Designing a minibinder for a Paenibacillus ORF6C domain-containing protein

The binder covers a long, mostly helical surface of its target, an ORF6C domain-containing protein from Paenibacillus. Leucines and other nonpolar side chains run along this surface, bordered by charged and polar ones.

Target sequence: MLVKSFTDELAWKVQRQLVNSYFRGQASQSNSLKSLLQATRNILAGQEIMSERLEDVENKLESQITLDSGQQRRLQGAINKKVCGYEPDKPSRPGLFRQLHKEIKDRWNVPSYKDVLRHDLQDVLNYVAAWVPIHREE

Starting binder, 69 residues: SSERERRRERIEEQLRSLRELLRIAQRLKSIVSKNPKDGDDYEIIELLDEIISMLRVIIKRFEKKLESQ

Backbone model:
């Protein structure tokens, strides 16, 4: 509530200074109004910088968030569907699973598919949907 | 959700306060500009211009936040 508390206090002070300084014509009251406006300018400039820093931190945090359990299940389900759809022979599937998991980990530089970043999930799903295994796994 | 509704209400409250401050700053600038008496009055006008400019930017940013809610 920094902005609300600041603006309420400033509005009250500006109104009071307006009445005292402008209509009563005292030099010390004019200096008080100028000082109040200088402080207001400085506070507003600081608020703008802080708001930009908060947006930067939020963006950095979002870029580091990994998949939640529902997203992990969605990705694992997509991998299962692709491998099982491509290879009907159950004994041949473990090699394809290893290959696809390795390709995901290498391409997105993660130690596990669970460590995929949230903002990368759709790209990984698209990769899985378009995936074709390397022939040496036949 | 109730958290999203509380955040929206807080943004709206802050916007009302910022718009009131803008109105007061503009009104004060109008009064001083009508009959500036000395160099201090011109400095006050310049400070008010800066404050009004910053308030317009801040208000627009909060309005964008409200639209994204």

The binder's first helix sets L21, I24, L28 and V32 against the target from T7 to Y22. Its second helix lays I44, L47, L48, I51, M54 and L55 along the target's L33, L37 and L44, with salt bridges alongside. All structures and binding effects here are computed, and experiments might show something different. Each round mutates the best design so far, called the reference.

1. Problem: R19Q with M54L: keep or toss? Solution: Keep; predicted binding improves, and this becomes the reference. Binder L54 still rests against target L44 and A45, though it gives up methionine's contact with R41. Binder R61 trades a salt bridge with target E52 for one with E55. The less flexible leucine may suit this patch, but its effect cannot be separated from that of R19Q, which lies outside the interface.

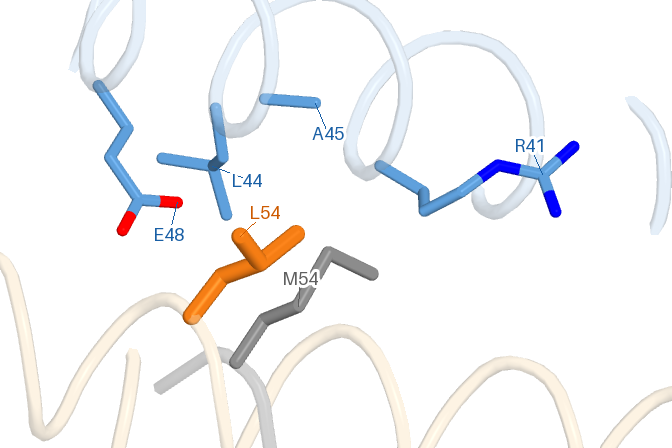
M54L beside target R41, L44, A45 and E48, with the old side chain gray, the new one orange and target residues blue. Each close-up shows one of several predicted models, with close polar atoms joined by dashes; only those that persist from model to model count as bonds in the text.

2. Problem: Before I31F and K37E go on the order sheet, do they hurt binding? Solution: Yes, predicted binding suffers badly. In the reference, binder I31 only grazes target L18, and the loop residue K37 has no lasting partner on the target. The variant cannot be placed reliably, and those sparse contacts do not explain why.

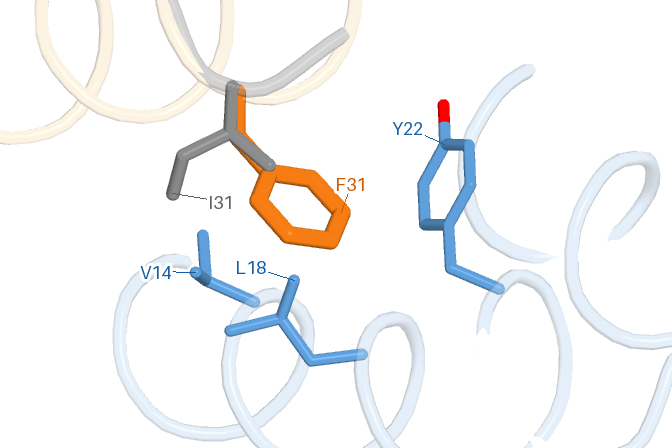
I31F near target V14, L18 and Y22, with the variant laid onto the earlier design's pose.

3. Problem: Imagine the reference with only L21M and I58R changed. How does its affinity compare? Solution: Predicted affinity is higher, and both mutations carry forward. Binder M21 keeps leucine's contact with target L10 and adds T7. At binder position 58, isoleucine leans on target L44, whereas arginine hydrogen-bonds to Q47 and S51 and forms a salt bridge with E48. The longer reach of either side chain may help.

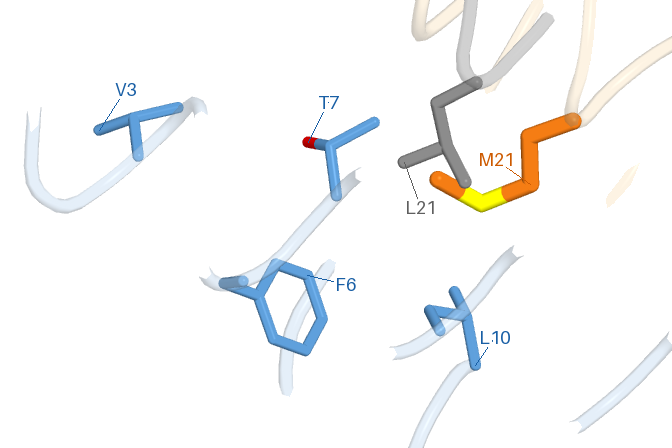
L21M with target V3, F6, T7 and L10.

4. Problem: Could you say whether E13A with L28G is favourable for binding? Solution: Yes, the prediction is favourable, giving a new reference. Binder A13 loses the salt bridge to target K4, and G28 merely brushes target L18, where leucine meets both L18 and L33. Binder I24 moves from target V14 to Q15, and binder D41 meets target Y22. The helices may settle differently, but the contacts do not readily explain the gain.

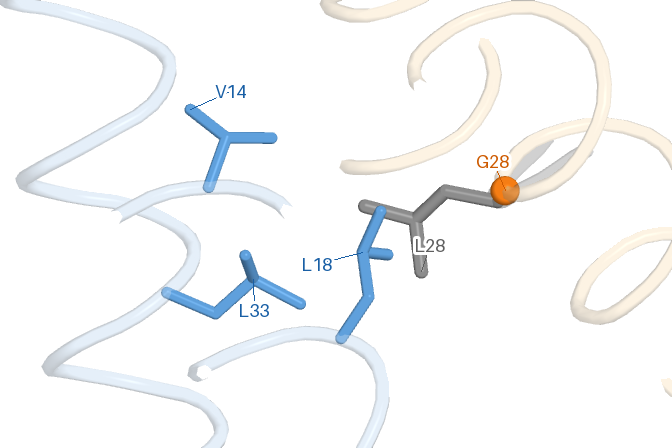
L28G with target V14, L18 and L33.

5. Problem: G28V, I31Y, I51Q and L55I: keep or toss? Solution: Toss; predicted binding worsens greatly, with no dependable bound arrangement. In the reference, binder I51 nestles among target L37, T40 and R41, binder L55 meets target L44, and binder I31 meets target Y22 and F23. A polar glutamine in the nonpolar middle could be costly, as could added bulk at 28 or 31, but no mutation is tested alone.

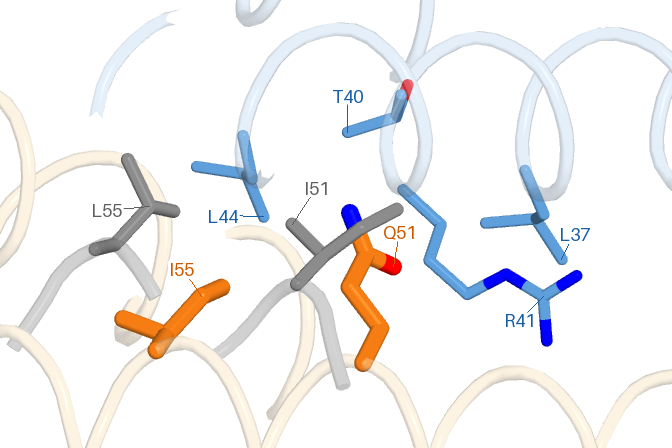
I51Q and L55I with target L37, T40, R41 and L44.

6. Problem: Before we order Q14E with R58M, does the pair hurt binding? Solution: No, it is predicted to be essentially neutral, and the reference stays. Binder E14 turns a faint contact with target T7 into a hydrogen bond. Binder M58 gives up arginine's hydrogen bonds to target Q47 and S51 and lies along L44, Q47 and E48. These gains and losses may cancel.

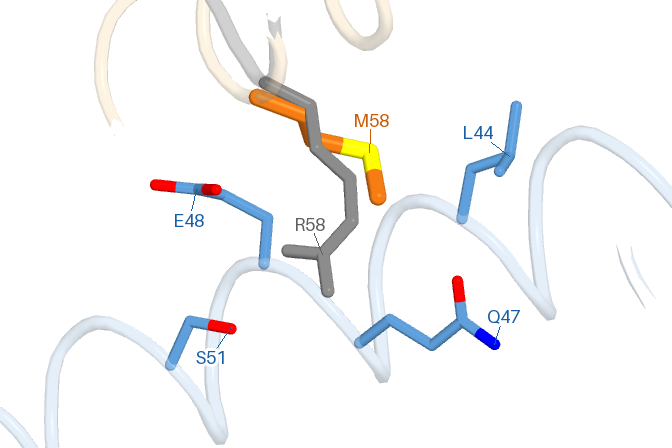
R58M with target L44, Q47, E48 and S51.

7. Problem: Picture a binder differing from the reference only by I24Y and L55F. How does its affinity compare? Solution: Modelled affinity is lower. Binder Y24 keeps target Q15 but exchanges A11 for W12, while binder F55 meets target L44 as leucine does. The binder shifts, and its S17 loses target T7 and D8. The larger rings may not fit the original arrangement.

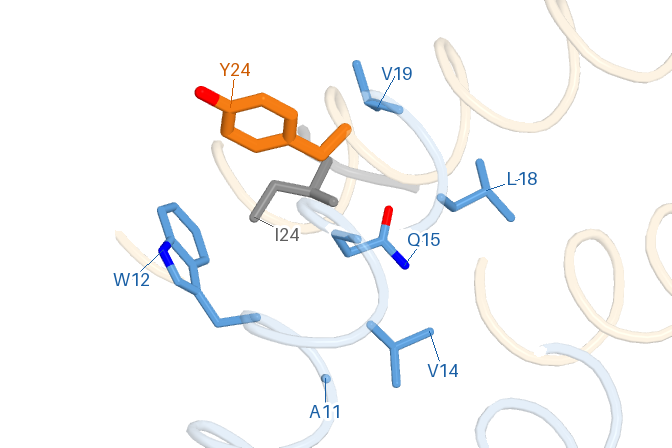
I24Y with target A11, W12, Q15 and their neighbours.

8. Problem: Would you call I31Y with L48V a favourable change? Solution: No, it is computed to be unfavourable. Binder Y31 leaves the target's Y22 and F23 rings and only skims G25, while the smaller V48 still reaches target L37. Farther along the first helix, binder S17 and M21 lose target T7. A loosened first helix may be the cost, though either mutation could contribute.

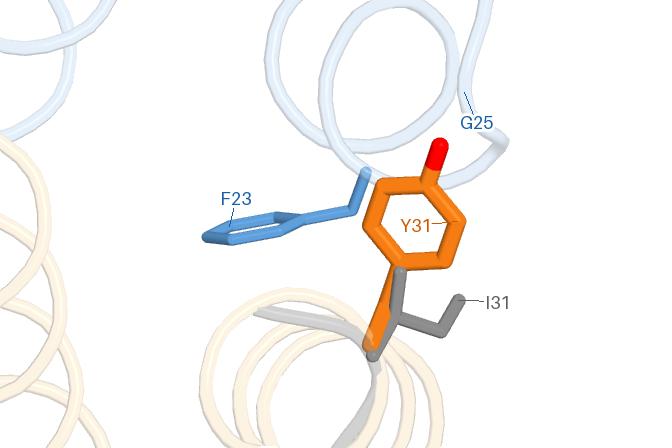
I31Y near target F23 and G25, with the old binder laid onto the new pose.

9. Problem: M21S with L47F: keep or toss, as far as binding goes? Solution: Toss; predicted binding falls sharply, and no trustworthy complex emerges. In the reference, binder M21 covers target T7, L10 and A11, and binder L47 covers target L37, Q38 and R41. Small, polar serine probably cannot fill methionine's place, although phenylalanine's share in the loss is unknown.

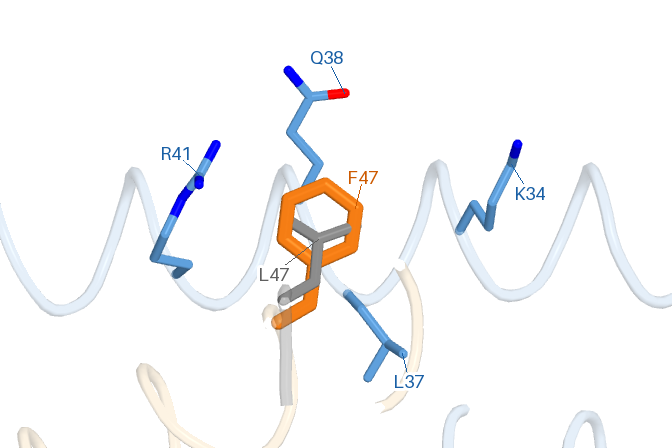
L47F with target K34, L37, Q38 and R41.

10. Problem: Before E20R, A25M, K37N and D38S are ordered, do they hurt binding? Solution: No, they are predicted to help, and all join the reference. Binder position 20 goes from grazing target Q15 to forming a salt bridge with D8, and binder M25 reaches target V14, which alanine does not. The loop positions 37 and 38 remain clear of the target. The new charge pair and nonpolar contact are plausible contributors, though neither is isolated.

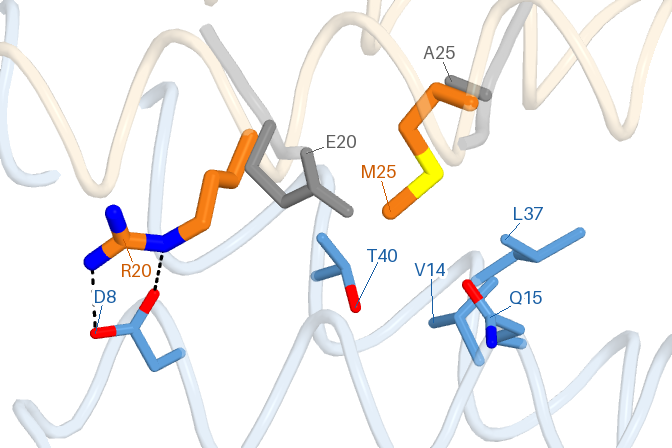
A25M and E20R with target D8, V14, Q15, L37 and T40.

11. Problem: Suppose the reference takes on I24Q, M25E, V32A and I51V. What happens to affinity? Solution: Predicted affinity is lower. Binder Q24 and E25 leave target A11 and V14 and hydrogen-bond to R16 and Q15. Binder A32 swaps target Y22 for F23, and the shorter V51 loses target L37. The binder shifts, and its S17 detaches. The new polar contacts apparently do not repay the lost nonpolar fit.

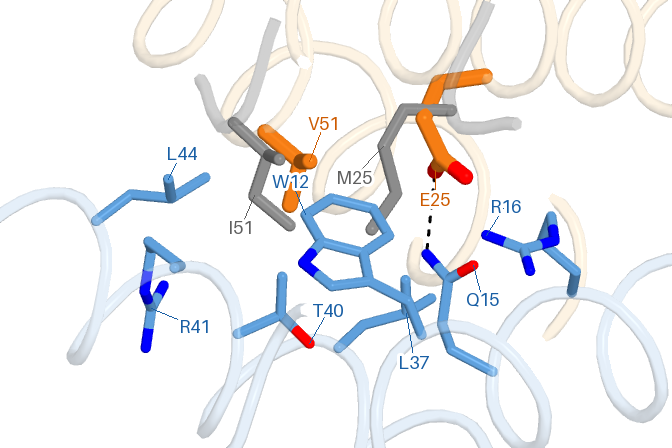
I51V and M25E with target W12, Q15, L37, T40, R41 and their neighbours.

12. Problem: May I ask whether I44D with R58H favours binding? Solution: No, the prediction is unfavourable. Binder D44 keeps target L37 and loses L33, gaining a hydrogen bond to Y22 and a salt bridge to K34, while binder D40 loses its own bridge to that lysine. Binder H58 hydrogen-bonds to the backbone of target L44 instead of to Q47 and S51. Putting a charge among leucines may be costly, especially when its salt bridge only replaces another.

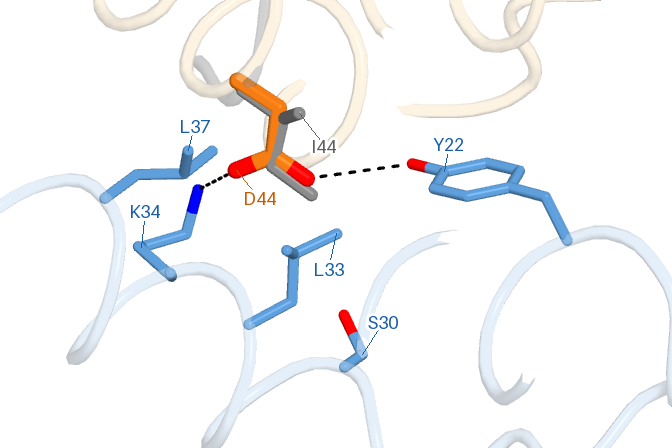
I44D with target Y22, S30, L33, K34 and L37.

13. Problem: L47Y with V57T: keep or toss? Solution: Either; predicted binding is about the same, so the reference stands. Binder Y47 covers target L37, Q38 and R41 just as leucine does, suggesting room for a ring here. Binder position 57 sits at the fringe of target E48 whether it holds valine or threonine.

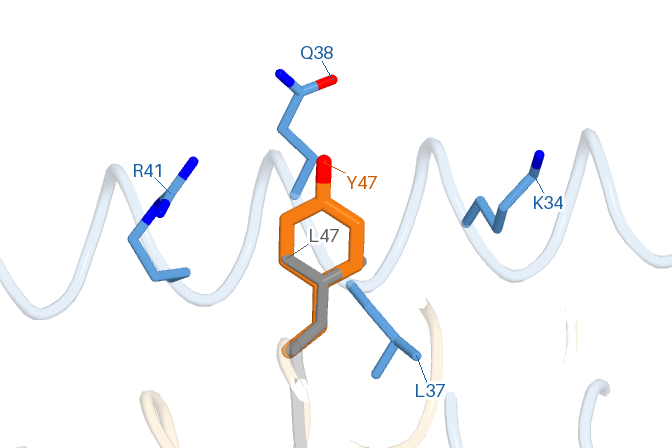
L47Y with target K34, L37, Q38 and R41.

14. Problem: Before we commit to D40E and L55H, do they hurt binding? Solution: Yes, modelled binding suffers severely. Binder E40 still touches target S30 but lacks aspartate's hydrogen bond to it and the salt bridge to K34. Binder H55 remains against target L44, though it is more polar than leucine. The longer acid may misplace its charge, and histidine may suit the leucine surface poorly; either could matter.

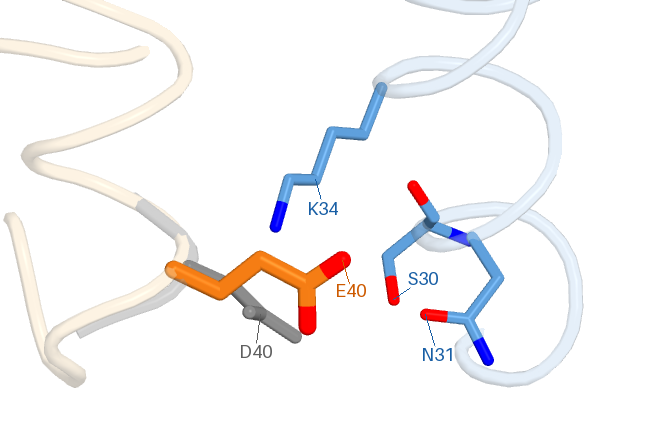
D40E with target S30, N31 and K34.

15. Problem: Imagine a version carrying V32I, L47E, E50I and L54V. How does it compare with the reference? Solution: Its expected affinity is much lower. The salt bridge to target R41 passes from binder position 50 to E47, which also puts a charge against target L37. Binder V54 loses leucine's hold on target R41, L44 and A45, while binder I32 adds target L18. The disruption along the second helix probably outweighs that addition.

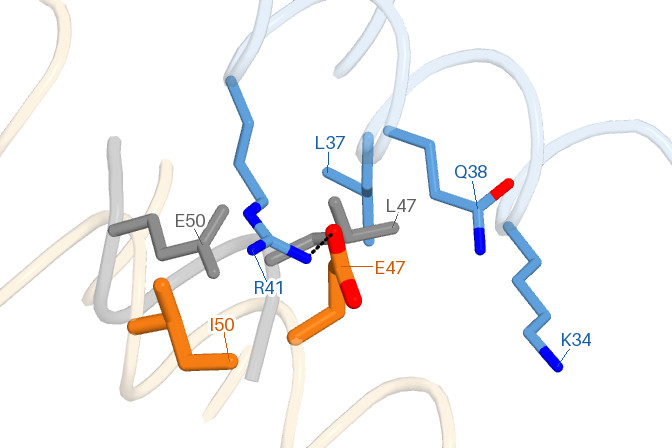
L47E and E50I with target K34, L37, Q38 and R41.

16. Problem: Could you judge whether S17N, I24L, L47Q and E50F are favourable together? Solution: No, they are predicted to be strongly unfavourable. Binder N17 loses serine's hydrogen bonds to target S5 and D8, and binder F50 touches target R41 but cannot pair with its charge. Binder L24 trades target Q15 for W12, while binder Q47 hydrogen-bonds to the backbone of target Q38 and leaves R41. Losing polar anchors on both helices may explain the drop.

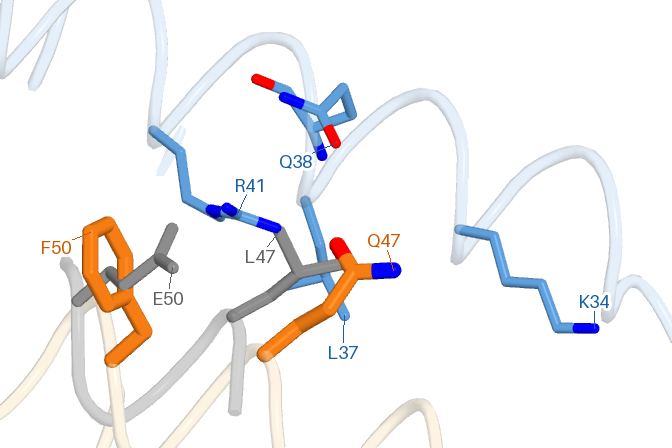
L47Q and E50F with target K34, L37, Q38 and R41.

17. Problem: S17E, L18H, L47F and E50K: keep or toss? Solution: Toss; computed binding is far worse, and the variant's placement is too uncertain to read. In the reference, binder S17 hydrogen-bonds to target D8 and binder E50 pairs with target R41, so S17E and E50K would each bring like charges together. Repulsion is a reasonable guess, although the mutations at 18, near target T7, and 47, over target L37, may contribute.

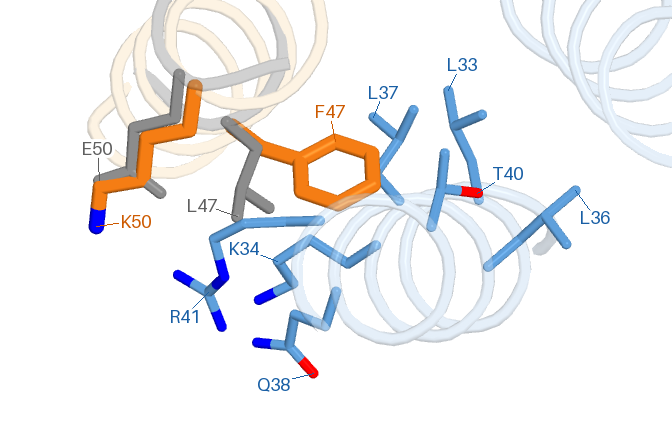
L47F and E50K near target L37, Q38, R41 and their neighbours, with the variant laid onto the earlier design's pose.

18. Problem: Before Q14E, I31F, V57A and K60R go on the order sheet, do they hurt binding? Solution: No, the prediction is essentially neutral, and the reference is unchanged. Binder E14 preserves the hydrogen bond to target T7, and binder F31 preserves the contacts with target Y22 and F23. Binder positions 57 and 60 have little or no contact. Phenylalanine is thus tolerated at 31 here, so the loss in round 2 may reflect K37E or that earlier background.

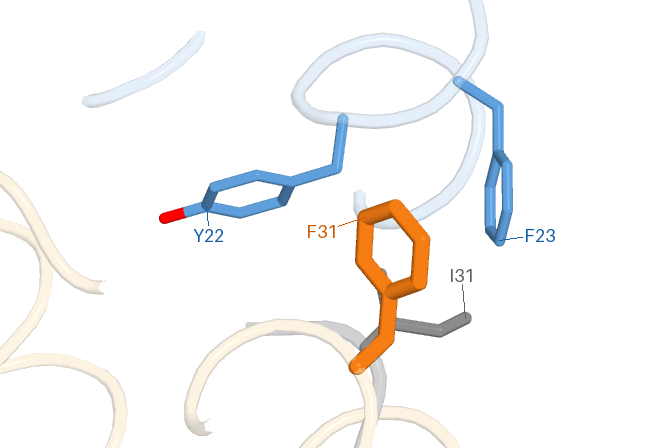
I31F with target Y22 and F23.

19. Problem: Picture the reference with M21F, D41Q, L54E and R61V. How does its affinity compare? Solution: Predicted affinity is far lower. Binder F21 keeps methionine's partners and adds target T40 and L44. However, binder E54 leaves the patch at target L44 and A45 and sits near the like-charged E48. Binder V61 loses the salt bridges to target E48 and E55, and binder Q41 loses target Y22. A poorer charge match probably overwhelms any extra packing.

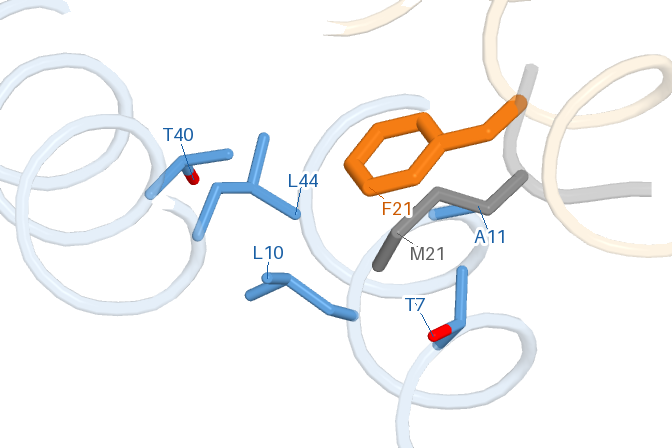
M21F with target T7, L10, A11, T40 and L44.

The best design overall comes from round 10 and carries E13A, R19Q, E20R, L21M, A25M, L28G, K37N, D38S, M54L and I58R. It is predicted to bind far better than the start, with moderate confidence in the modelled interface.

Final binder: SSERERRRERIEAQLRSLQRMLRIMQRGKSIVSKNPNSGDDYEIIELLDEIISLLRVRIKRFEKKLESQ

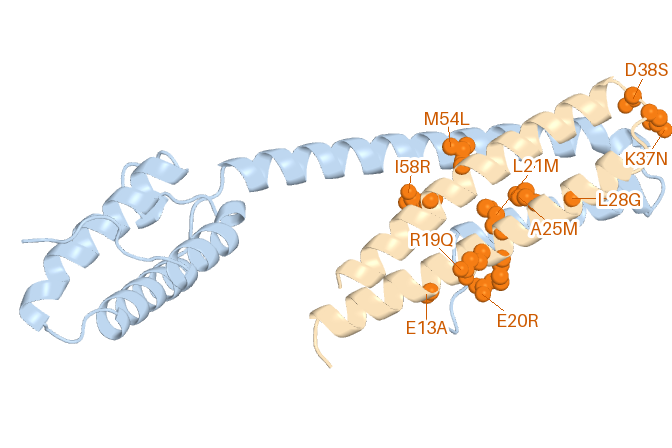
The whole final complex, with the target pale blue, the binder pale orange and side chains that differ from the start as orange spheres.

The predictions favour a nonpolar stripe on the binder's second helix, with I44, L47, L48, I51, L54 and L55 covering the target's L33, L37, L44 and A45. On the first helix, they favour M21, I24 and M25 over target L10, A11 and V14, and nonpolar residues at 31 and 32 by the target's Y22 and F23 rings.

Around this core, they favour matched polar partners: binder S17 and R20 for target D8, binder D40 and E43 for target K34, binder E50 for target R41, and binder R61 for target E48 and E55. Tyrosine at binder position 47, phenylalanine at 31 and methionine at 58 can be tolerated.

Designs are predicted to fare worse when they make the core polar, shorten its side chains, put tyrosine at 24 or 31, break the flanking salt bridges or bring like charges together. Because every round combines mutations, these broad patterns are firmer than the verdict on any single residue.